# Side-chain mutations in a minibinder against a protein adenylyltransferase

The starting design is a helical minibinder of 89 residues, and the modelling cannot place it reliably on its target, a protein adenylyltransferase. All structures and binding outcomes here are predictions drawn from modelled interfaces, not measurements.

Target sequence: MIQKTNLNEVESIMKKLKESMAILRDKYNVKNLEIFGSYVRGEQKMRSDLDILVEFTETIDLFKYIELENYMGEILGVKVDLVMKDTLKPRIKDRILNEAIPV

Starting binder: SEKAIIRALRKEKKELKKEIEELLKKVKDPKKKAAFEQIYRKLEKLGSGELDIEGMSKDELLSYIEELKYDVDEYAGLRAIIEEYIANQ

Predicted complex (target, then binder):
């Protein structure tokens, strides 16, 4: 029997991201977010990182990027692994983009 | 040859990683050091590993070369950022 907590966890994550988009756009120059990886495939374990693709409207500095990643982990209650979409390596890019779900 | 290029890129990547690790020891502010270490660990997680190239076709070798060039560029960029930070701390 599929546990409702896994479905609710993904749904809760998406809701929190959508609710936070105004702050992410205004403070961190976020243009778009997508989730990918184990959470999208339903393979996440208790300690799995949440993989998030990001696009920015303008480049942010390294320290602001780390601050954003930590902030997202704080509001979502899971460790976030933030990946810039335009830095995806060619070999893995198609696989990741095919599974990614826009926020 | 493609395999010789791969060996050269792996050597350059290893040298850059050693340089970054040494530079991190010179960062005085613990918060800045932690931030640089976090980015460094992210590059390690996302980077190409050492693949077994003996069975690769020429096209696979060329694709791997492009991935290694990306890795080298990313590590070189991080090294430059840390060097500039240290020069100004």
């Amino acid at each position: 029997m599929i546990q409702k907590t896994n479905l609710n966890e993904v749904e809760s994550i998406m809701k929190k991201l959508k609710e936070s988009m105004a702050i992410l756009r205004d403070k961190y120059n976020v243009k778009n977010l997508e989730i990918f990886g184990s959470y999208v495939r339903g393979e996440q374990k208790m300690r799995s990182d949440l993989d998030i693709l990001v696009e920015f409207t303008e480049t942010i500095d390294l320290f602001k990027y780390i601050e954003l990643e930590n902030y997202m982990g704080e509001i979502l209650g899971v460790k976030v692994d933030l990946v810039m979409k335009d830095t995806l390596k060619p070999r893995i890019k198609d696989r990741i983009l095919n599974e990614a779900i826009p926020v | 040859s493609e395999k010789a290029i791969i060996r050269a890129l792996r050597k350059e990547k290893k040298e850059l990683k050693k340089e970054i690790e040494e530079l991190l020891k010179k960062v005085k502010d613990p918060k800045k050091k932690a931030a640089f270490e976090q980015i460094y660990r992210k590059l390690e997680k996302l980077g190409s590993g050492e693949l077994d190239i003996e069975g690769m076709s020429k096209d696979e070798l060329l694709s791997y070369i492009e991935e290694l060039k990306y890795d080298v560029d990313e590590y070189a960029g991080l090294r430059a950022i840390i060097e500039e930070y240290i020069a100004n701390q």

Each trial makes one mutation in the parent, meaning the best binder so far, and is compared with that parent.

## Trial 1: p.Ser48Val

Binder Ser48 lies in a loop and has no assignable partners while the pose is uncertain. With valine in its place, computed binding stays about level. The variant also lacks a dependable pose, so the starting design remains the parent.

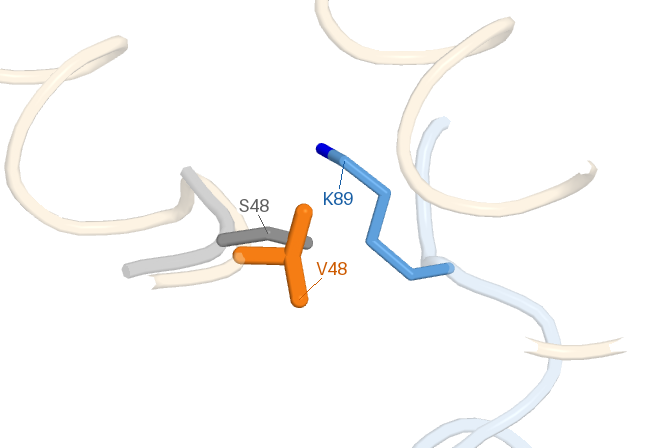
Close-up of p.Ser48Val, with the old side chain in gray, the new one in orange and target Lys89 in blue. Throughout, dashed lines are the polar contacts of just the one model drawn; the text follows the consensus of the predictions, so the two can differ.

## Trial 2: p.Gly47Gln

The neighbouring loop residue, binder Gly47, likewise has no defined contacts and now receives a polar side chain. The rank hardly moves. Gln47 forms no lasting contact with the target, which may be why it adds nothing, and it is dropped.

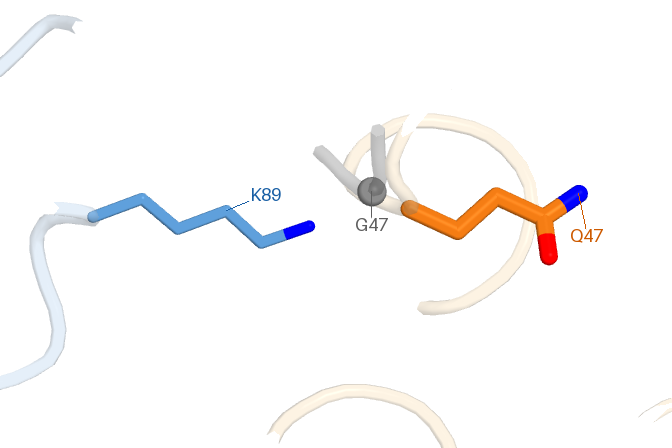
The p.Gly47Gln mutation, shown with target Lys89.

## Trial 3: p.Ile39Tyr

In helix 2 of the still unplaced binder, the branched Ile39 becomes an aromatic tyrosine. Predicted affinity increases sharply. The binder now has a defined pose, with Tyr39 resting against Leu62, Tyr65 and Ile66 on a target helix. The broad ring probably covers this hydrophobic patch well enough to anchor the complex. Tyr39 is carried forward.

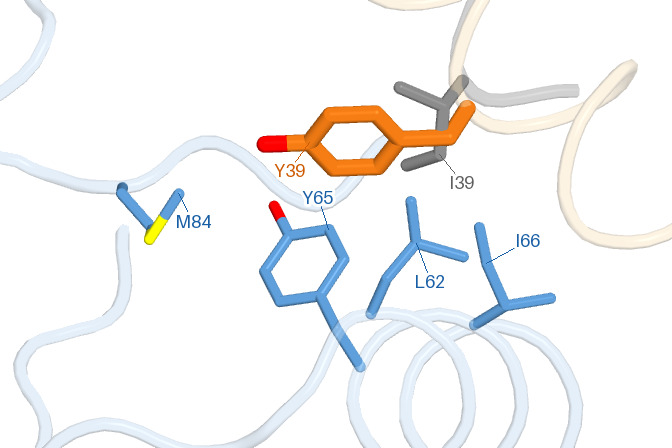
The p.Ile39Tyr mutation with target Leu62, Tyr65, Ile66 and Met84.

## Trial 4: p.Gln38Trp

Binder Gln38, in helix 2, lies against target Ile66 and hydrogen bonds to target Glu69 and Asn70. When it becomes tryptophan, the modelled interface deteriorates severely, and the binder can no longer be placed with confidence. A bulky indole cannot reproduce the amide's hydrogen bonding and may also crowd the target helix. The parent keeps Gln38.

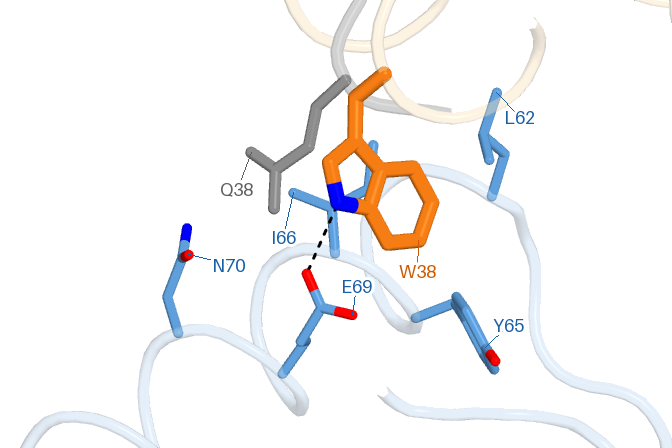
The p.Gln38Trp mutation with target Leu62, Tyr65, Ile66, Glu69 and Asn70.

## Trial 5: p.Lys32Arg

Earlier in helix 2, binder Lys32 leans on target Phe63. Substituting arginine leaves predicted affinity essentially unchanged. Arg32 meets the same ring, suggesting that either long, positive side chain supplies enough surface for this contact. Lys32 stays.

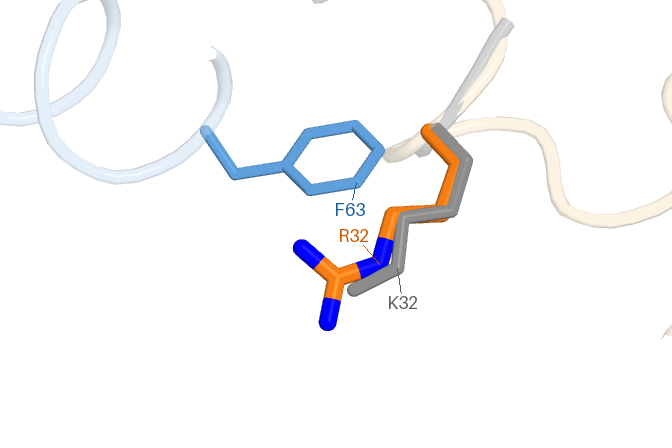
The p.Lys32Arg mutation beside target Phe63.

## Trial 6: p.Tyr64Gln

Binder Tyr64, in helix 3, only grazes target Arg91. The glutamine variant ranks alongside the parent and is not kept. Gln64 has no persistent partner; elsewhere, binder Lys42 gains packing with target Glu69, while binder Leu46 loses it with target Val83. The ring at position 64 appears to contribute little to the interface.

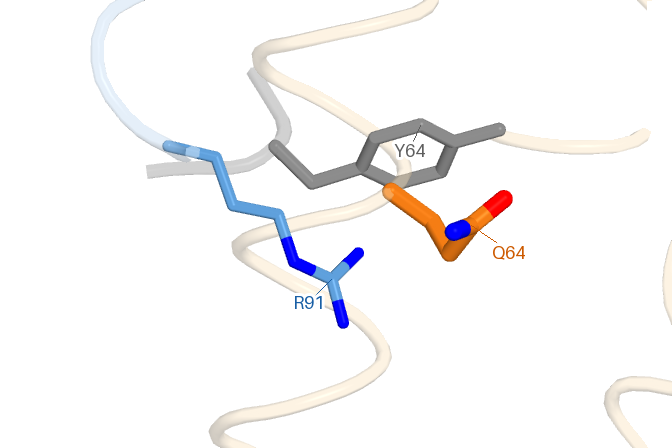
The p.Tyr64Gln mutation, shown with target Arg91.

## Trial 7: p.Lys42Arg

From helix 2, binder Lys42 lies along target Tyr65, forms salt bridges with target Glu69 and Asp81, and hydrogen bonds to the backbone of target Leu82. Arginine puts the same charge on a larger head group. Computed binding goes down steeply.

Arg42 retains the polar contacts but loses the packing against Tyr65. Its flat guanidinium may fit less well than lysine's compact ammonium, although the contacts alone do not explain so large a fall. Lys42 is retained.

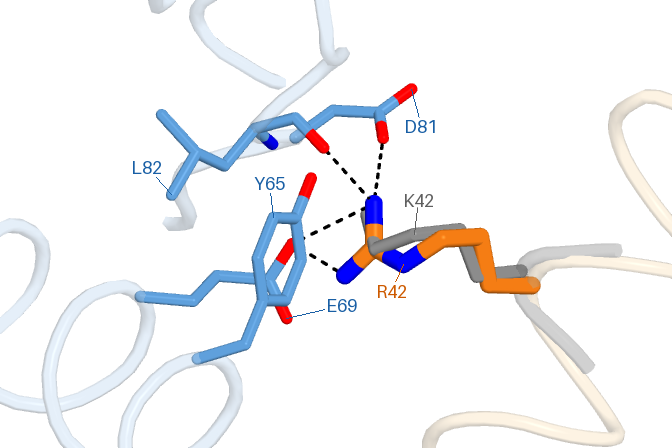
The p.Lys42Arg mutation among target Tyr65, Glu69, Asp81 and Leu82.

## Trial 8: p.Leu46His

Binder Leu46, at the end of helix 2, touches target Val83, and its backbone hydrogen bonds to target Lys89. Histidine here is predicted to strengthen binding. His46 preserves those contacts and adds a hydrogen bond to target Asp81, while binder Lys42 gains packing with target Glu69.

This target strand presents an acid close to a hydrophobic side chain. An imidazole can engage both, which likely gives it the advantage over nonpolar leucine. His46 joins Tyr39 in the parent.

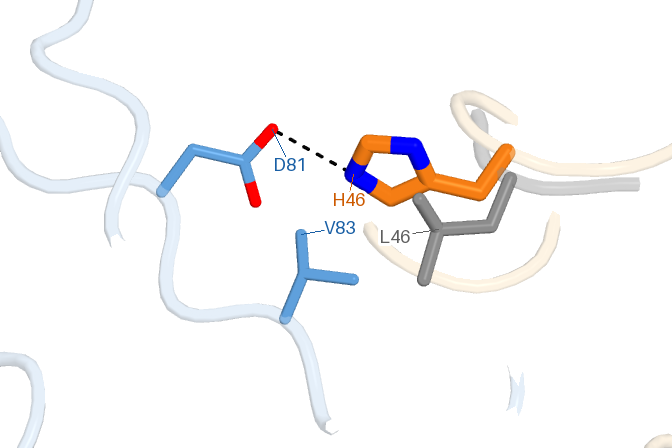
The p.Leu46His mutation with target Asp81 and Val83.

## Trial 9: p.Ser63Ile

In helix 3, binder Ser63 has no consistent contact with the target. Changing it to isoleucine makes no clear difference to the modelled interface. Ile63 just brushes target Pro90 and Arg91, presumably burying too little surface to matter, and the parent stands.

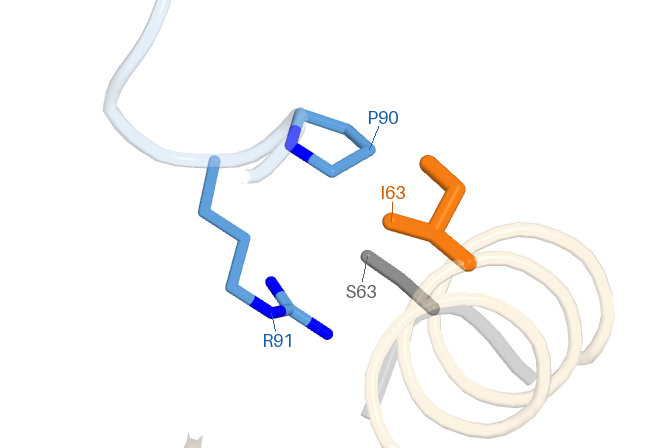
The p.Ser63Ile mutation near target Pro90 and Arg91.

## Trial 10: p.Tyr39Ile

Binder Tyr39, seated on target Leu62, Tyr65 and Ile66, reverts to isoleucine, this time with His46 present. The variant ranks lower. Ile39 still reaches Leu62 and Ile66 but misses Tyr65, and binder Lys42 also loses its packing with that target ring.

In agreement with trial 3, tyrosine seems to span the patch more fully, and it may help position the lysine about one helical turn away. Tyr39 stays.

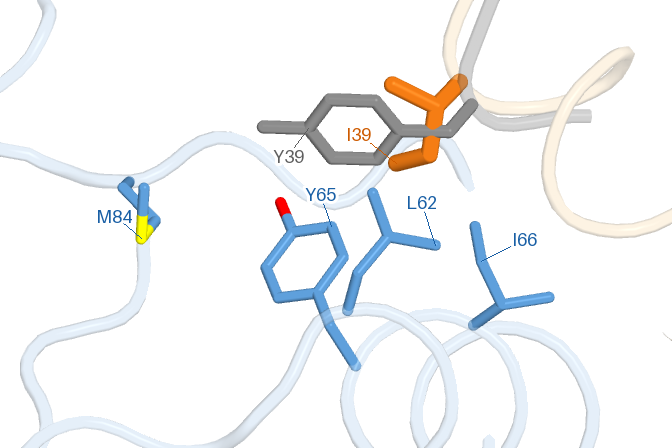
The p.Tyr39Ile mutation with target Leu62, Tyr65, Ile66 and Met84.

## Trial 11: p.Ser48Val

In the current parent, binder Ser48 hydrogen bonds from its loop to target Lys89. Valine is tried again, and computed binding holds roughly steady. Val48 has no hydroxyl and only skims Lys89. The lost bond is apparently worth little, as is common when water can replace a polar partner. Ser48 remains.

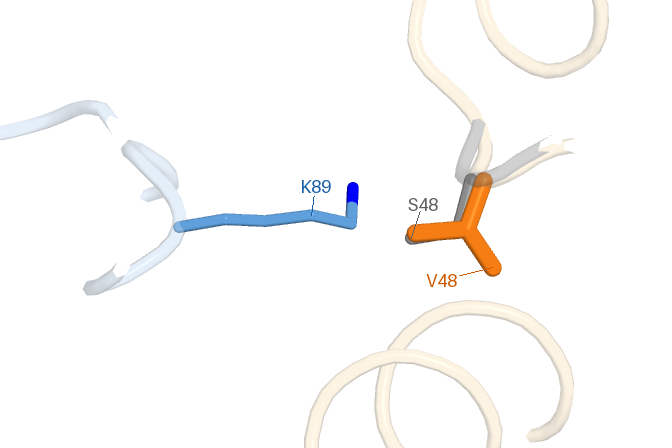
The p.Ser48Val mutation beside target Lys89.

## Trial 12: p.Tyr70Phe

Binder Tyr70, in helix 3, rests on target Pro90. Removing its hydroxyl to give phenylalanine leaves the rank about the same. Phe70 contacts target Thr87 and Lys89 instead of the proline, plausibly trading one surface for another of similar value. The parent is unchanged.

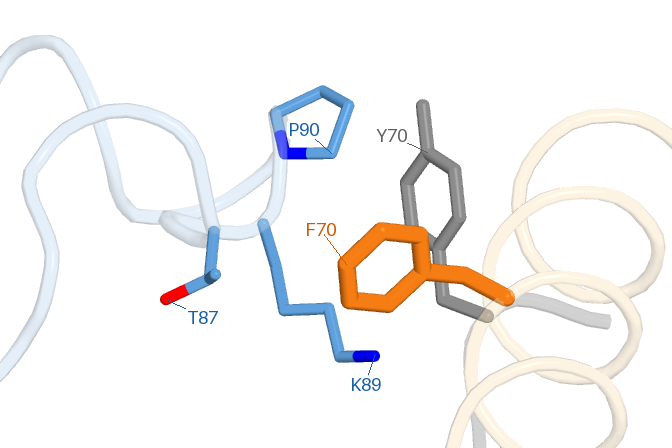
The p.Tyr70Phe mutation with target Thr87, Lys89 and Pro90.

## Trial 13: p.Gln38Arg

Binder Gln38, which contacts target Ile66 and hydrogen bonds to target Glu69 and Asn70, now becomes arginine. Predicted affinity shows no real shift.

On the target, Arg38 still touches Ile66, forms salt bridges with Glu69 and Asp81, and hydrogen bonds to the Val80 backbone. However, it gives up Asn70 and approaches the positive target Lys79, while binder Lys42 loses packing with Glu69. These gains and costs may cancel. Gln38 is kept.

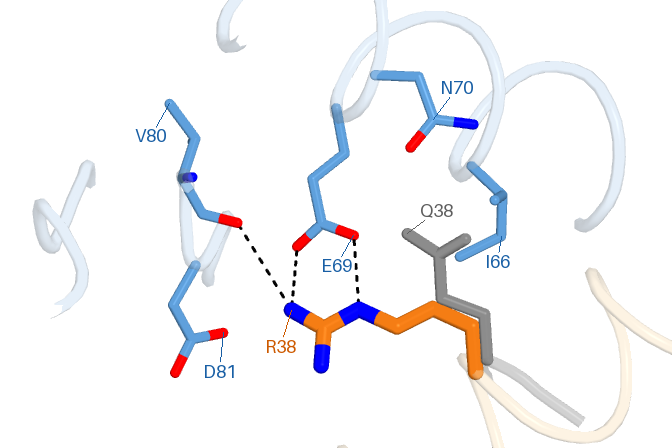
The p.Gln38Arg mutation with target Ile66, Glu69, Asn70, Val80 and Asp81.

## Trial 14: p.Tyr70Met

Binder Tyr70, still against target Pro90, is exchanged for a flexible methionine. The modelled interface improves. Met70 lies across target Thr87, Lys89 and Pro90 together. Along the same helix, binder Glu66 gains packing with Pro90, and binder Glu74 forms a salt bridge with Lys89.

An unbranched chain can probably follow this target surface, of which tyrosine and phenylalanine each cover only part. Met70 enters the parent.

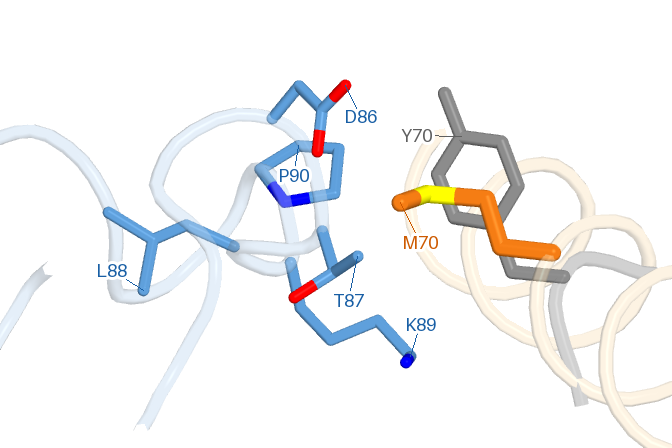
The p.Tyr70Met mutation with target Asp86, Thr87, Leu88, Lys89 and Pro90.

## Trial 15: p.Glu74Leu

Leucine replaces binder Glu74, the helix 3 acid now paired with target Lys89. Computed binding is much as before. Leu74 loses the salt bridge and makes only a glancing contact with target Thr87, while the backbone of binder His46 picks up a hydrogen bond to Lys89. The bridge thus looks dispensable and is unlikely to be the main source of the gain from Met70. The parent retains Glu74.

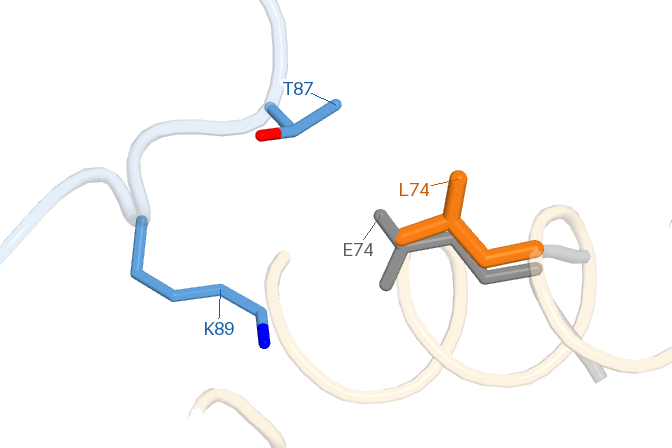
The p.Glu74Leu mutation near target Thr87 and Lys89.

## Trial 16: p.Lys42Tyr

In this parent, binder Lys42 packs against target Tyr65 and Glu69, pairs its charge with target Glu69 and Asp81, and bonds to the target Leu82 backbone. With tyrosine there, predicted affinity decreases.

Tyr42 turns to target Val83 and Met84, hydrogen bonding to the Met84 backbone and to target Thr87. Binder His46 loses packing with Asp81, and binder Glu66 and Met70 lose it with target Pro90. The new contacts seem unable to replace lysine's combination of charge and fit, so Lys42 stays.

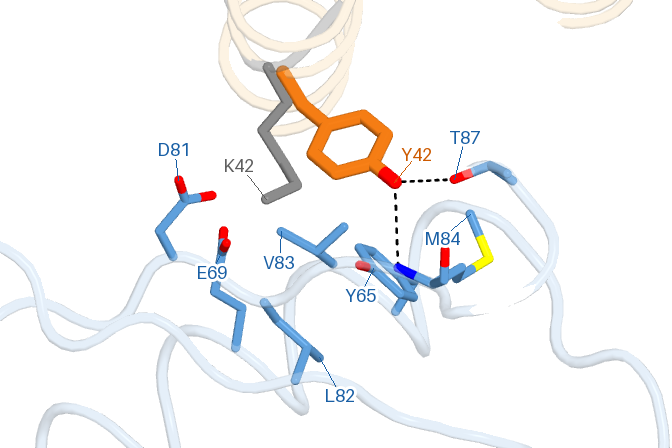
The p.Lys42Tyr mutation with target Tyr65, Glu69, Asp81, Leu82, Val83, Met84 and Thr87.

## The design with p.Ile39Tyr, p.Leu46His and p.Tyr70Met

The best design overall is the one from trial 14. It ranks far higher than the start, and its interface is predicted with confidence.

Final binder: SEKAIIRALRKEKKELKKEIEELLKKVKDPKKKAAFEQYYRKLEKHGSGELDIEGMSKDELLSYIEELKMDVDEYAGLRAIIEEYIANQ

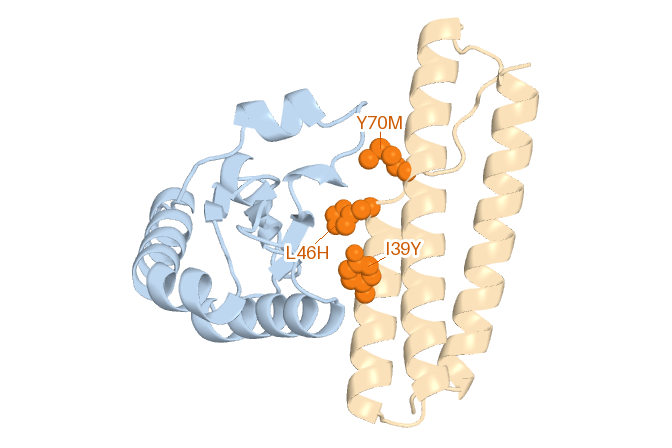
The whole final complex, with the target in pale blue, the binder in pale orange and side chains that differ from the start as orange spheres.

## What this target wants from a binder

The predictions favor hydrophobic cover for target Leu62, Phe63, Tyr65 and Ile66. Binder Tyr39 is central, its ring outperforming isoleucine in both backgrounds tested. Binder Lys32, Ala35, Phe36 and Tyr85 also line this patch, though of these only Lys32 is varied.

Around target Glu69 and Asp81, the models prefer hydrogen bond donors and positive charges of the appropriate shape. On the binder, that means glutamine or arginine at 38, lysine at 42 and histidine at 46, with the untested Lys45 bridging to target Asp49 and Asp81.

Against target Thr87, Lys89 and Pro90, flexible methionine at binder position 70 is favored over either aromatic residue tried. Nearby, binder Glu67 pairs with target Arg91, and binder Asp71 and Glu74 with target Lys89.

The substitutions tried at binder positions 32, 47, 48, 63, 64 and 74 make little computed difference. Those to avoid, because they are predicted to weaken binding, are tryptophan at 38, isoleucine at 39, and tyrosine or even the similarly charged arginine at 42.